Side-chain changes in a minibinder against a bacterial DUF4440 domain-containing protein

The target, a bacterial DUF4440 domain-containing protein, is represented by this sequence: MRNFGIKVLGIVSLTLGLTLSGCQSDLADTTGDTGTQAEVESLRAAALAYQEAASSKNAAAVVGMYDETAIMIPPNAAIVDEGLAGVEDYQFGFIVTPGVSLAFELVRAEVAASGDIGWTFAIGNITIEREGEEPGRDVVRDFHTWKKQSDGSWKIVVDMWNSGMPAG

The starting design is a 66-residue minibinder: MKYKVNNVPPSQVQIAQFLFGVENVRVRPNGKGEYVLVVDEEVFKRLPKEHREYFEQYGVEEVEED

Folding the sequences together gives this model.
């Protein structure tokens, strides 16, 4: 069983020793990158407008940022999936609770290469004023998915958040 | 003695859990898209007056402990 290894040696040795030819320089995709950056900026603007409407307790303006098919996924309650009427009921009900206020910090916004779907992550501070006591506070993790409309505006399609309260 | 707070909208569940304490309130759906909160009488009465009156609008009944 002597001489069967010769065929293997001859072929393997002729592959180029340059296995690092995977170092292609990045080609600038001026169209894709530019569009994505512009879309991220427009999504950030929409998210900040949402946050301003919420912090000023303008429930109608908040509702106007939602798509007709939007769902809300609140902590510890059923999904609200009755369209804008469900969103309106939720947002107005939340805002009229005595002493409730909302403040958000936009942490991140990302848009897909398609330019028409994105997501935002914000930290929300829910403060509840209570007579004779220190204000209550819940720090929520607020996640929205957005879809760009044909007119160029962004609408929330999914609104999901969780509470920062201890599990108990 | 426990209190039941009936017909609580979804928007109030998180707020109620915060105000009462998650460990002090039991939340159950009522079959009509709203909720029933179950809390000890003493927990409910510790709420500031304006919050207590706010939740009373949904309907409150005294119940025996289960």

The binder's first helix lies across a site formed by the target's Pro75–Ala78 loop, a helix bearing Tyr90, Gly93 and Phe94, and strands bearing Ile128, Asp138 and Trp161. Its third helix and the preceding loop meet target Pro98 and Arg130. Throughout, residues numbered up to 66 are the binder's, and higher numbers are the target's. All structures and binding effects are computed rather than measured, and may be mistaken.

1. Q12M/Q14L replaces two glutamines in the first helix. Gln12 hydrogen-bonds to target Thr97 and the Gly93 backbone, while Gln14 rests against Pro75 and bonds to Asp138 and Trp161. The double mutation is predicted to compromise affinity severely. The variant cannot be placed reliably on the target, but neither new side chain can form the glutamines' hydrogen bonds, which may explain the loss.

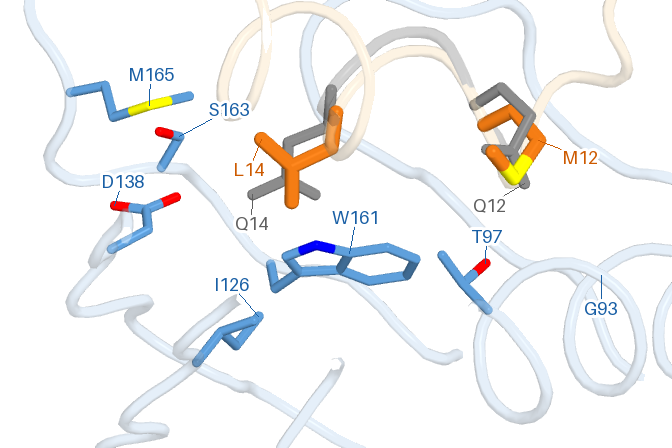
Q12M/Q14L near target Gly93, Thr97, Asp138 and Trp161, with old side chains gray, new ones orange and target residues blue. In every panel, a dashed line is a polar contact in that particular model; the text follows the consensus of the predictions, so the two can differ.

2. H51T alters the third helix, where His51 hydrogen-bonds to the backbone of target Pro98 and leans on Arg130. With H51T applied, predicted binding is reduced. The bound arrangement is uncertain, though threonine may be too short to bridge these residues.

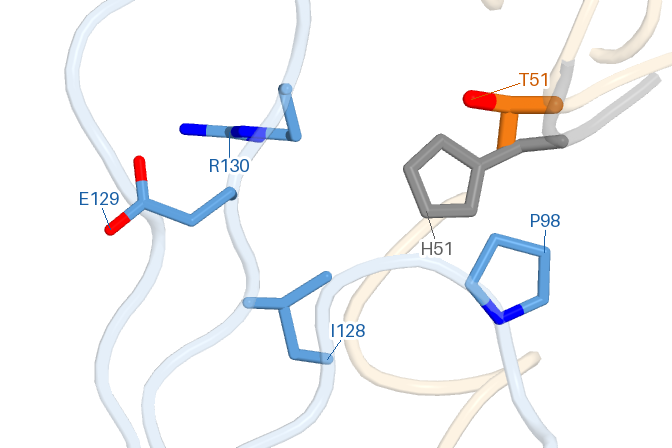
H51T laid onto the earlier design's pose, beside target Pro98 and Arg130.

3. F18V/R46V/H51N changes all three helices. Phe18 lies against target Ile128, Gly136, Arg137, Asp138 and Met165, Arg46 has no lasting contact, and His51 bridges Pro98 and Arg130. With these changes, computed affinity rises sharply, and the variant becomes the best design so far. Val18 keeps the strand contacts without Met165, Val46 grazes Glu133, and Asn51 makes only faint contact. The Leu19 backbone gains a hydrogen bond to Arg130, and Pro48 reaches Glu131. Removing the bulky ring may let the binder settle closer, although no single change can be credited.

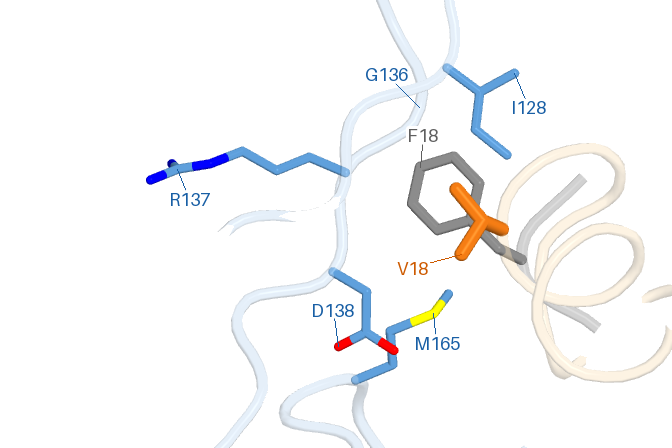
F18V among target Ile128, Gly136, Arg137, Asp138 and Met165.

4. Q12L replaces the glutamine bonded to target Gly93 and Thr97. Carrying it, the design is predicted to be a weaker binder than the best design so far. Leu12 only brushes these residues, and although Asn51 gains a bond to the Pro98 backbone, the result suggests that position 12 needs a polar tip.

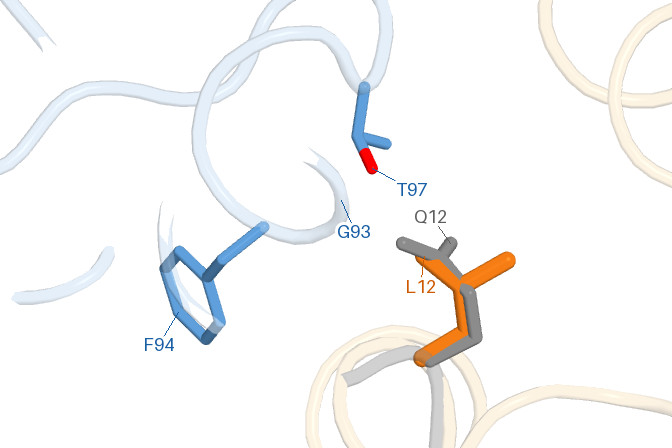
Q12L beside target Gly93, Phe94 and Thr97.

5. I15A/N51H shortens Ile15, which touches target Phe94, Thr97 and Ile128, and returns the loosely engaged Asn51 to histidine. The variant is expected to rank above the best design so far as a binder, and both changes are carried forward. Ala15 touches only Thr97, a contact that Tyr54 loses. His51 bonds to the Pro98 backbone and nestles against Pro98, Ile128 and Arg130. Its return plausibly helps, in agreement with trial 2, but the alanine's share is unknown.

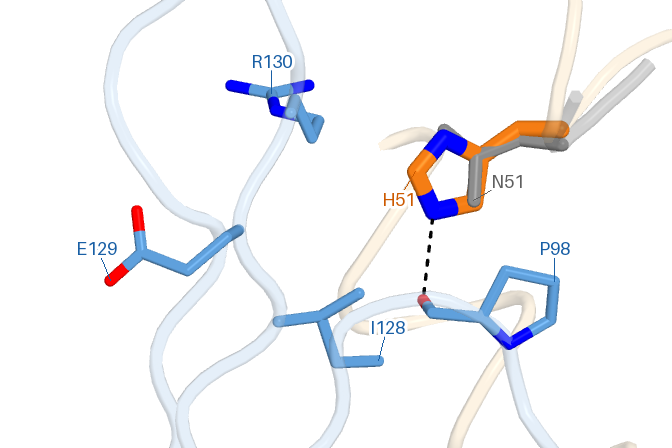
N51H beside target Pro98, Ile128, Glu129 and Arg130.

6. Q14Y/L19F puts two aromatic rings on the first helix. Gln14 bonds to target Asp138 and Trp161 beside Pro75, and Leu19 contacts Ile128 and Arg130. If these changes are made, the binder is predicted to bind worse. Phe19 reproduces the leucine's contacts. Tyr14 keeps the Asp138 bond and reaches Phe94 and Ile126, but lacks the Trp161 bond, while His51 leaves Arg130. The added packing apparently fails to repay these losses.

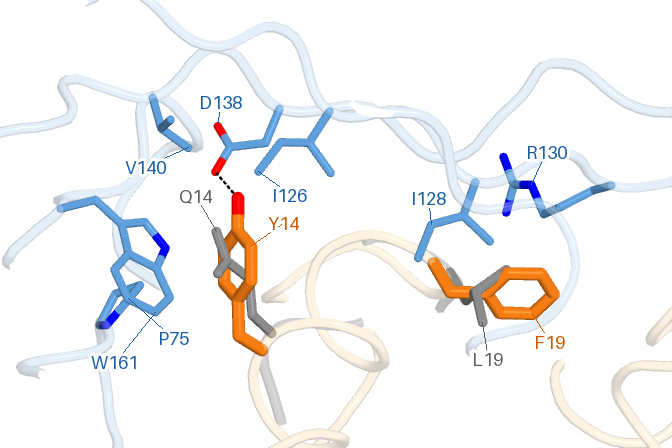
Q14Y/L19F with target Pro75, Ile128, Arg130, Asp138 and Trp161.

7. S11Y/Y54D changes Ser11, which sits against target Tyr90, Gly93 and Phe94, and Tyr54, which covers Pro98. The pair greatly compromises modelled affinity, and no dependable complex emerges. Tyrosine may crowd the target helix, and aspartate is a poor partner for a proline ring, so either could be responsible.

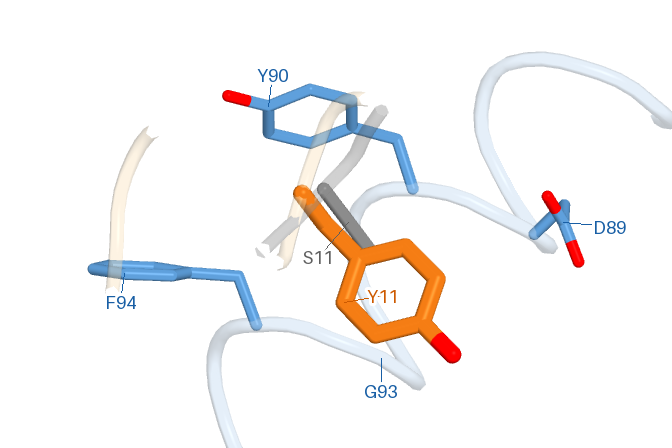
S11Y beside target Asp89, Tyr90, Gly93 and Phe94.

8. E23M replaces a loop glutamate that scarcely reaches target Gly168. With E23M applied, binding is predicted to be much reduced. Met23 only skims Ala167 and Gly168, which explains little. Further away, Val13 leaves Asn76, and Gln14 trades Pro75 and its Asp138 bond for contact with Phe94, suggesting a shift of the first helix.

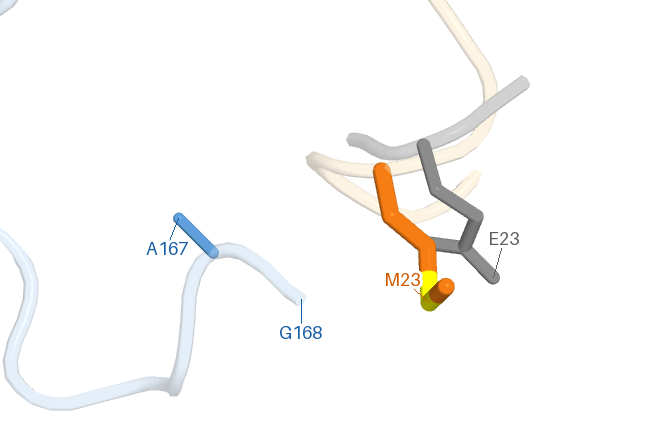
E23M near target Ala167 and Gly168.

9. V18I adds one carbon to Val18, which now touches target Ile128, Gly136, Arg137 and Met165. With V18I, predicted affinity rises, and the change is kept. Ile18 retains these partners and adds Ile126 and Asp138, although Ala15 loses Thr97. Isoleucine seems to fill the space over the target's strands more completely than valine.

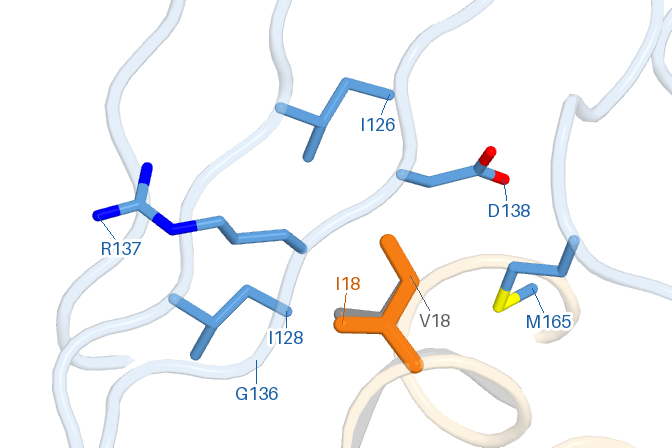
V18I among target Ile126, Ile128, Asp138 and Met165.

10. H51K replaces the histidine that bonds to target Pro98 and contacts Ile128 and Arg130. Carrying H51K, the design is expected to be a far weaker binder than the best design so far. Lys51 still touches Pro98, but bonds instead to the Glu129 backbone and leaves Ile128 and Arg130. A flexible chain probably substitutes poorly for the ring, especially with a positive charge near arginine.

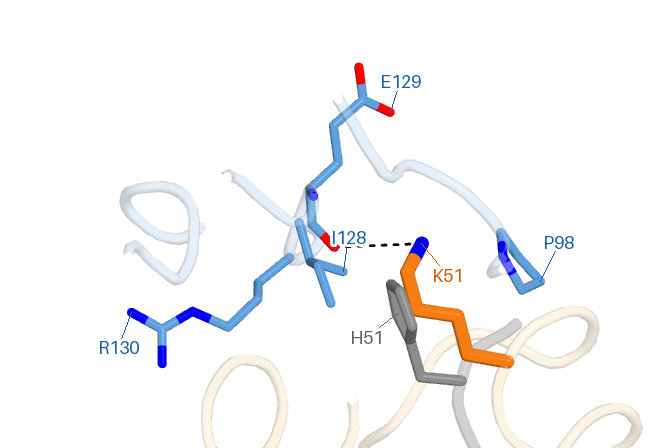
H51K beside target Pro98, Ile128, Glu129 and Arg130.

11. V13N/E23L alters Val13, which rests on target Asn76 and Ala77, and Glu23, now against Gly168. In predicted binding, the variant ranks far below the best design so far. Asn13 exchanges packing for a bond to the Asn76 backbone, and Leu23 meets Ala167 and Gly168. Gln14 loses Pro75, and Pro48 loses Glu131. The valine's nonpolar fit may matter, but trial 8 makes removal of Glu23 a suspect too.

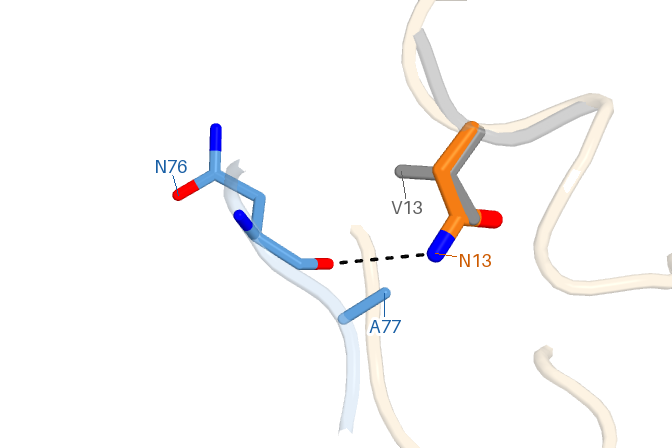
V13N beside target Asn76 and Ala77.

12. S11L/Q14F/V46I enlarges three residues: Ser11 against the target's Tyr90 helix, Gln14 bonded to Asp138 and Trp161, and Val46 just within reach of Glu133. If these changes are made, the binder is expected to bind far worse. Its placement is too uncertain to assign contacts. Crowding at position 11 and lost hydrogen bonds at position 14 would both fit earlier trials.

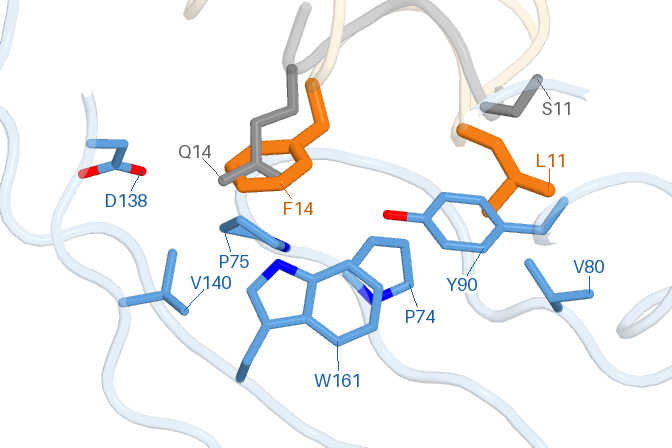
S11L/Q14F with target Pro75, Tyr90, Asp138 and Trp161.

13. Q14L/H51L replaces Gln14, the partner of target Asp138 and Trp161, and His51, the partner of the Pro98 backbone. The mutations heavily compromise computed affinity. Leu14 still touches Pro75, and Leu51 touches Pro98 and Arg130, but the hydrogen bonds are gone, and Val22 leaves Met165. Nonpolar contact alone appears insufficient at one or both positions.

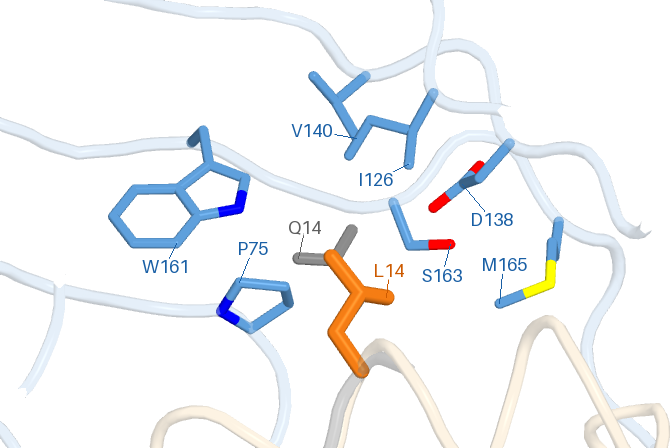
Q14L among target Pro75, Asp138 and Trp161.

14. V13K/I18V changes Val13, against target Asn76 and Ala77, and Ile18, spread over the strands and Met165. With both applied, modelled binding is greatly reduced. Lys13 bonds to the backbones of Pro75 and Asn76, while Val18 lacks Gly136 and Met165. Gln14 now bonds to Tyr90 instead of Asp138 and Trp161. This rearrangement probably adds to the cost of reversing trial 9.

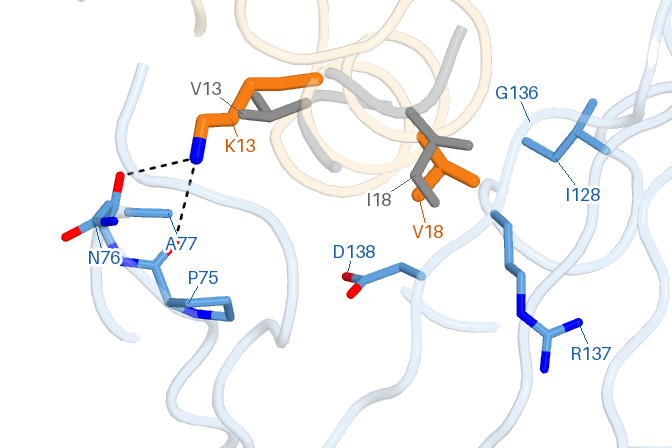
V13K/I18V with target Pro75, Asn76, Ile128 and Asp138.

15. P48Y replaces the loop proline lying against target Arg130 and Glu131. With P48Y, predicted affinity falls steeply. Tyr48 keeps both contacts and adds a hydrogen bond to Glu133, so the contacts do not explain the loss. Proline's rigidity may help position the third helix.

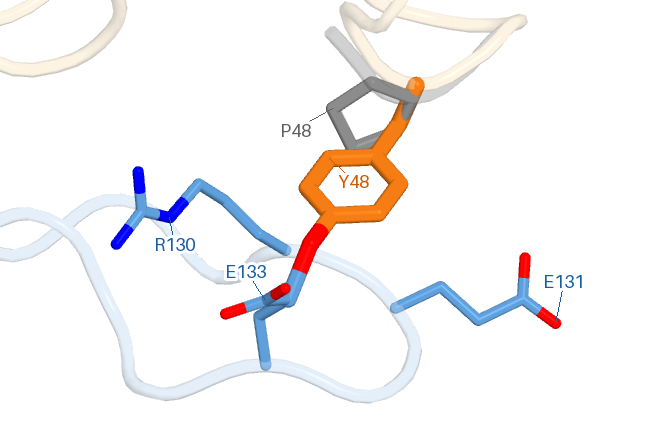
P48Y beside target Arg130, Glu131 and Glu133.

16. P10D changes the proline that touches target Tyr90 from the first helix. Carrying P10D, the design is predicted to bind about as well as the best design so far, and the change is not kept. Asp10 also touches Tyr90, suggesting that this contact does not depend on proline.

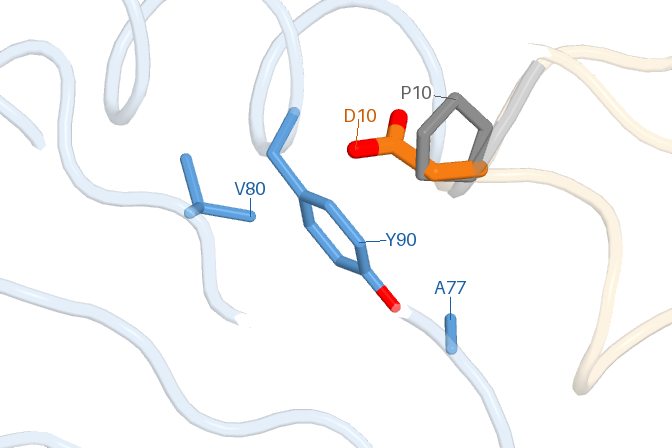
P10D near target Ala77, Val80 and Tyr90.

17. E50K reverses the charge of Glu50, which lies against target Pro98. The variant is expected to rank alongside the best design so far as a binder, and does not replace it. Lys50 maintains the contact, though Val22 loses Met165. The aliphatic stem common to both side chains may be all that Pro98 requires.

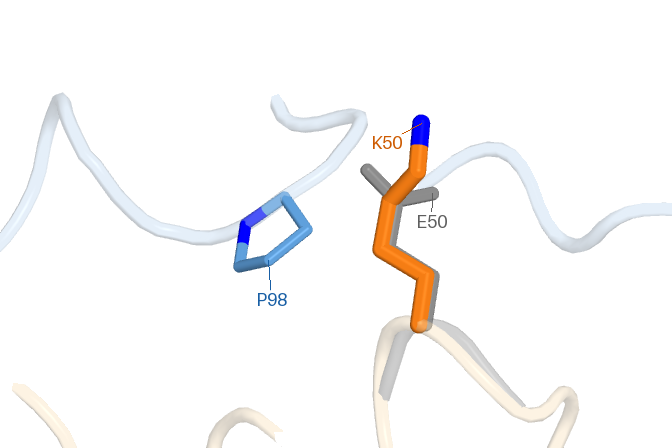
E50K beside target Pro98.

18. Y35L/P48F changes Tyr35, a strand residue that touches target Ala77 and bonds to the Ala78 backbone, and Pro48, against Arg130 and Glu131. If both changes are made, the binder is predicted to bind much worse. Leu35 keeps Ala77 without the bond, and Phe48 keeps the proline's partners. Packing also lapses between Gln17 and Asn76, and between His51 and Ile128. The missing hydroxyl may contribute, but trial 15 suggests that losing the proline could suffice.

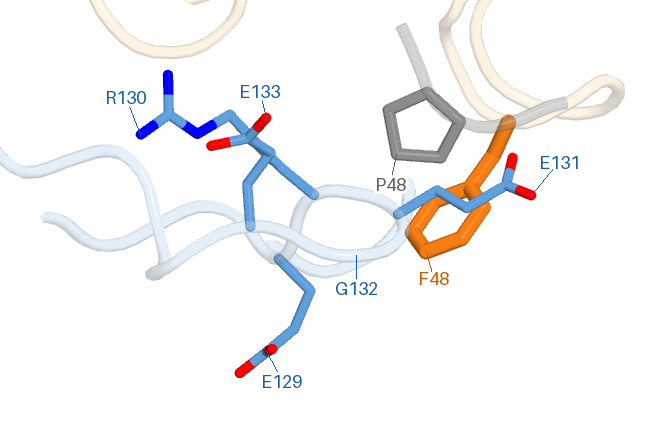
P48F beside target Arg130, Glu131 and Glu133.

The best design overall comes from trial 9. It differs from the start by I15A/F18I/R46V and is predicted to bind far better, with a confidently modelled interface.

Its sequence is: MKYKVNNVPPSQVQAAQILFGVENVRVRPNGKGEYVLVVDEEVFKVLPKEHREYFEQYGVEEVEED

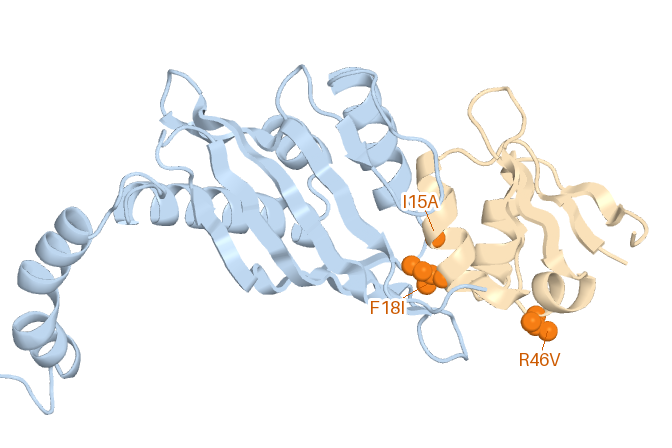
The final complex, with the target pale blue, the binder pale orange and the side chains that differ from the start as orange spheres.

The predictions favor a first helix that combines specific hydrogen bonds with closely fitted packing. Gln12 serves target Gly93 and Thr97, and Gln14 serves Asp138 and Trp161. A branched aliphatic residue at position 18 covers the target's strands, with isoleucine preferred to valine. Across the interface, the predictions favor His51, whose ring both bonds to Pro98 and fits against Ile128 and Arg130. They also favor Pro48 and Glu23, for reasons their own contacts leave unclear. A small Ser11, a nonpolar Val13 and tyrosines at 35 and 54 seem worth retaining, though they are tested only in combined changes, as are Ala15 and Val46. Positions 10 and 50 tolerate the charged replacements tried. The changes to avoid are nonpolar substitutes for the hydrogen-bonding residues, lysine or threonine at 51, aromatic rings at 14 or 48, and probably bulk at 11.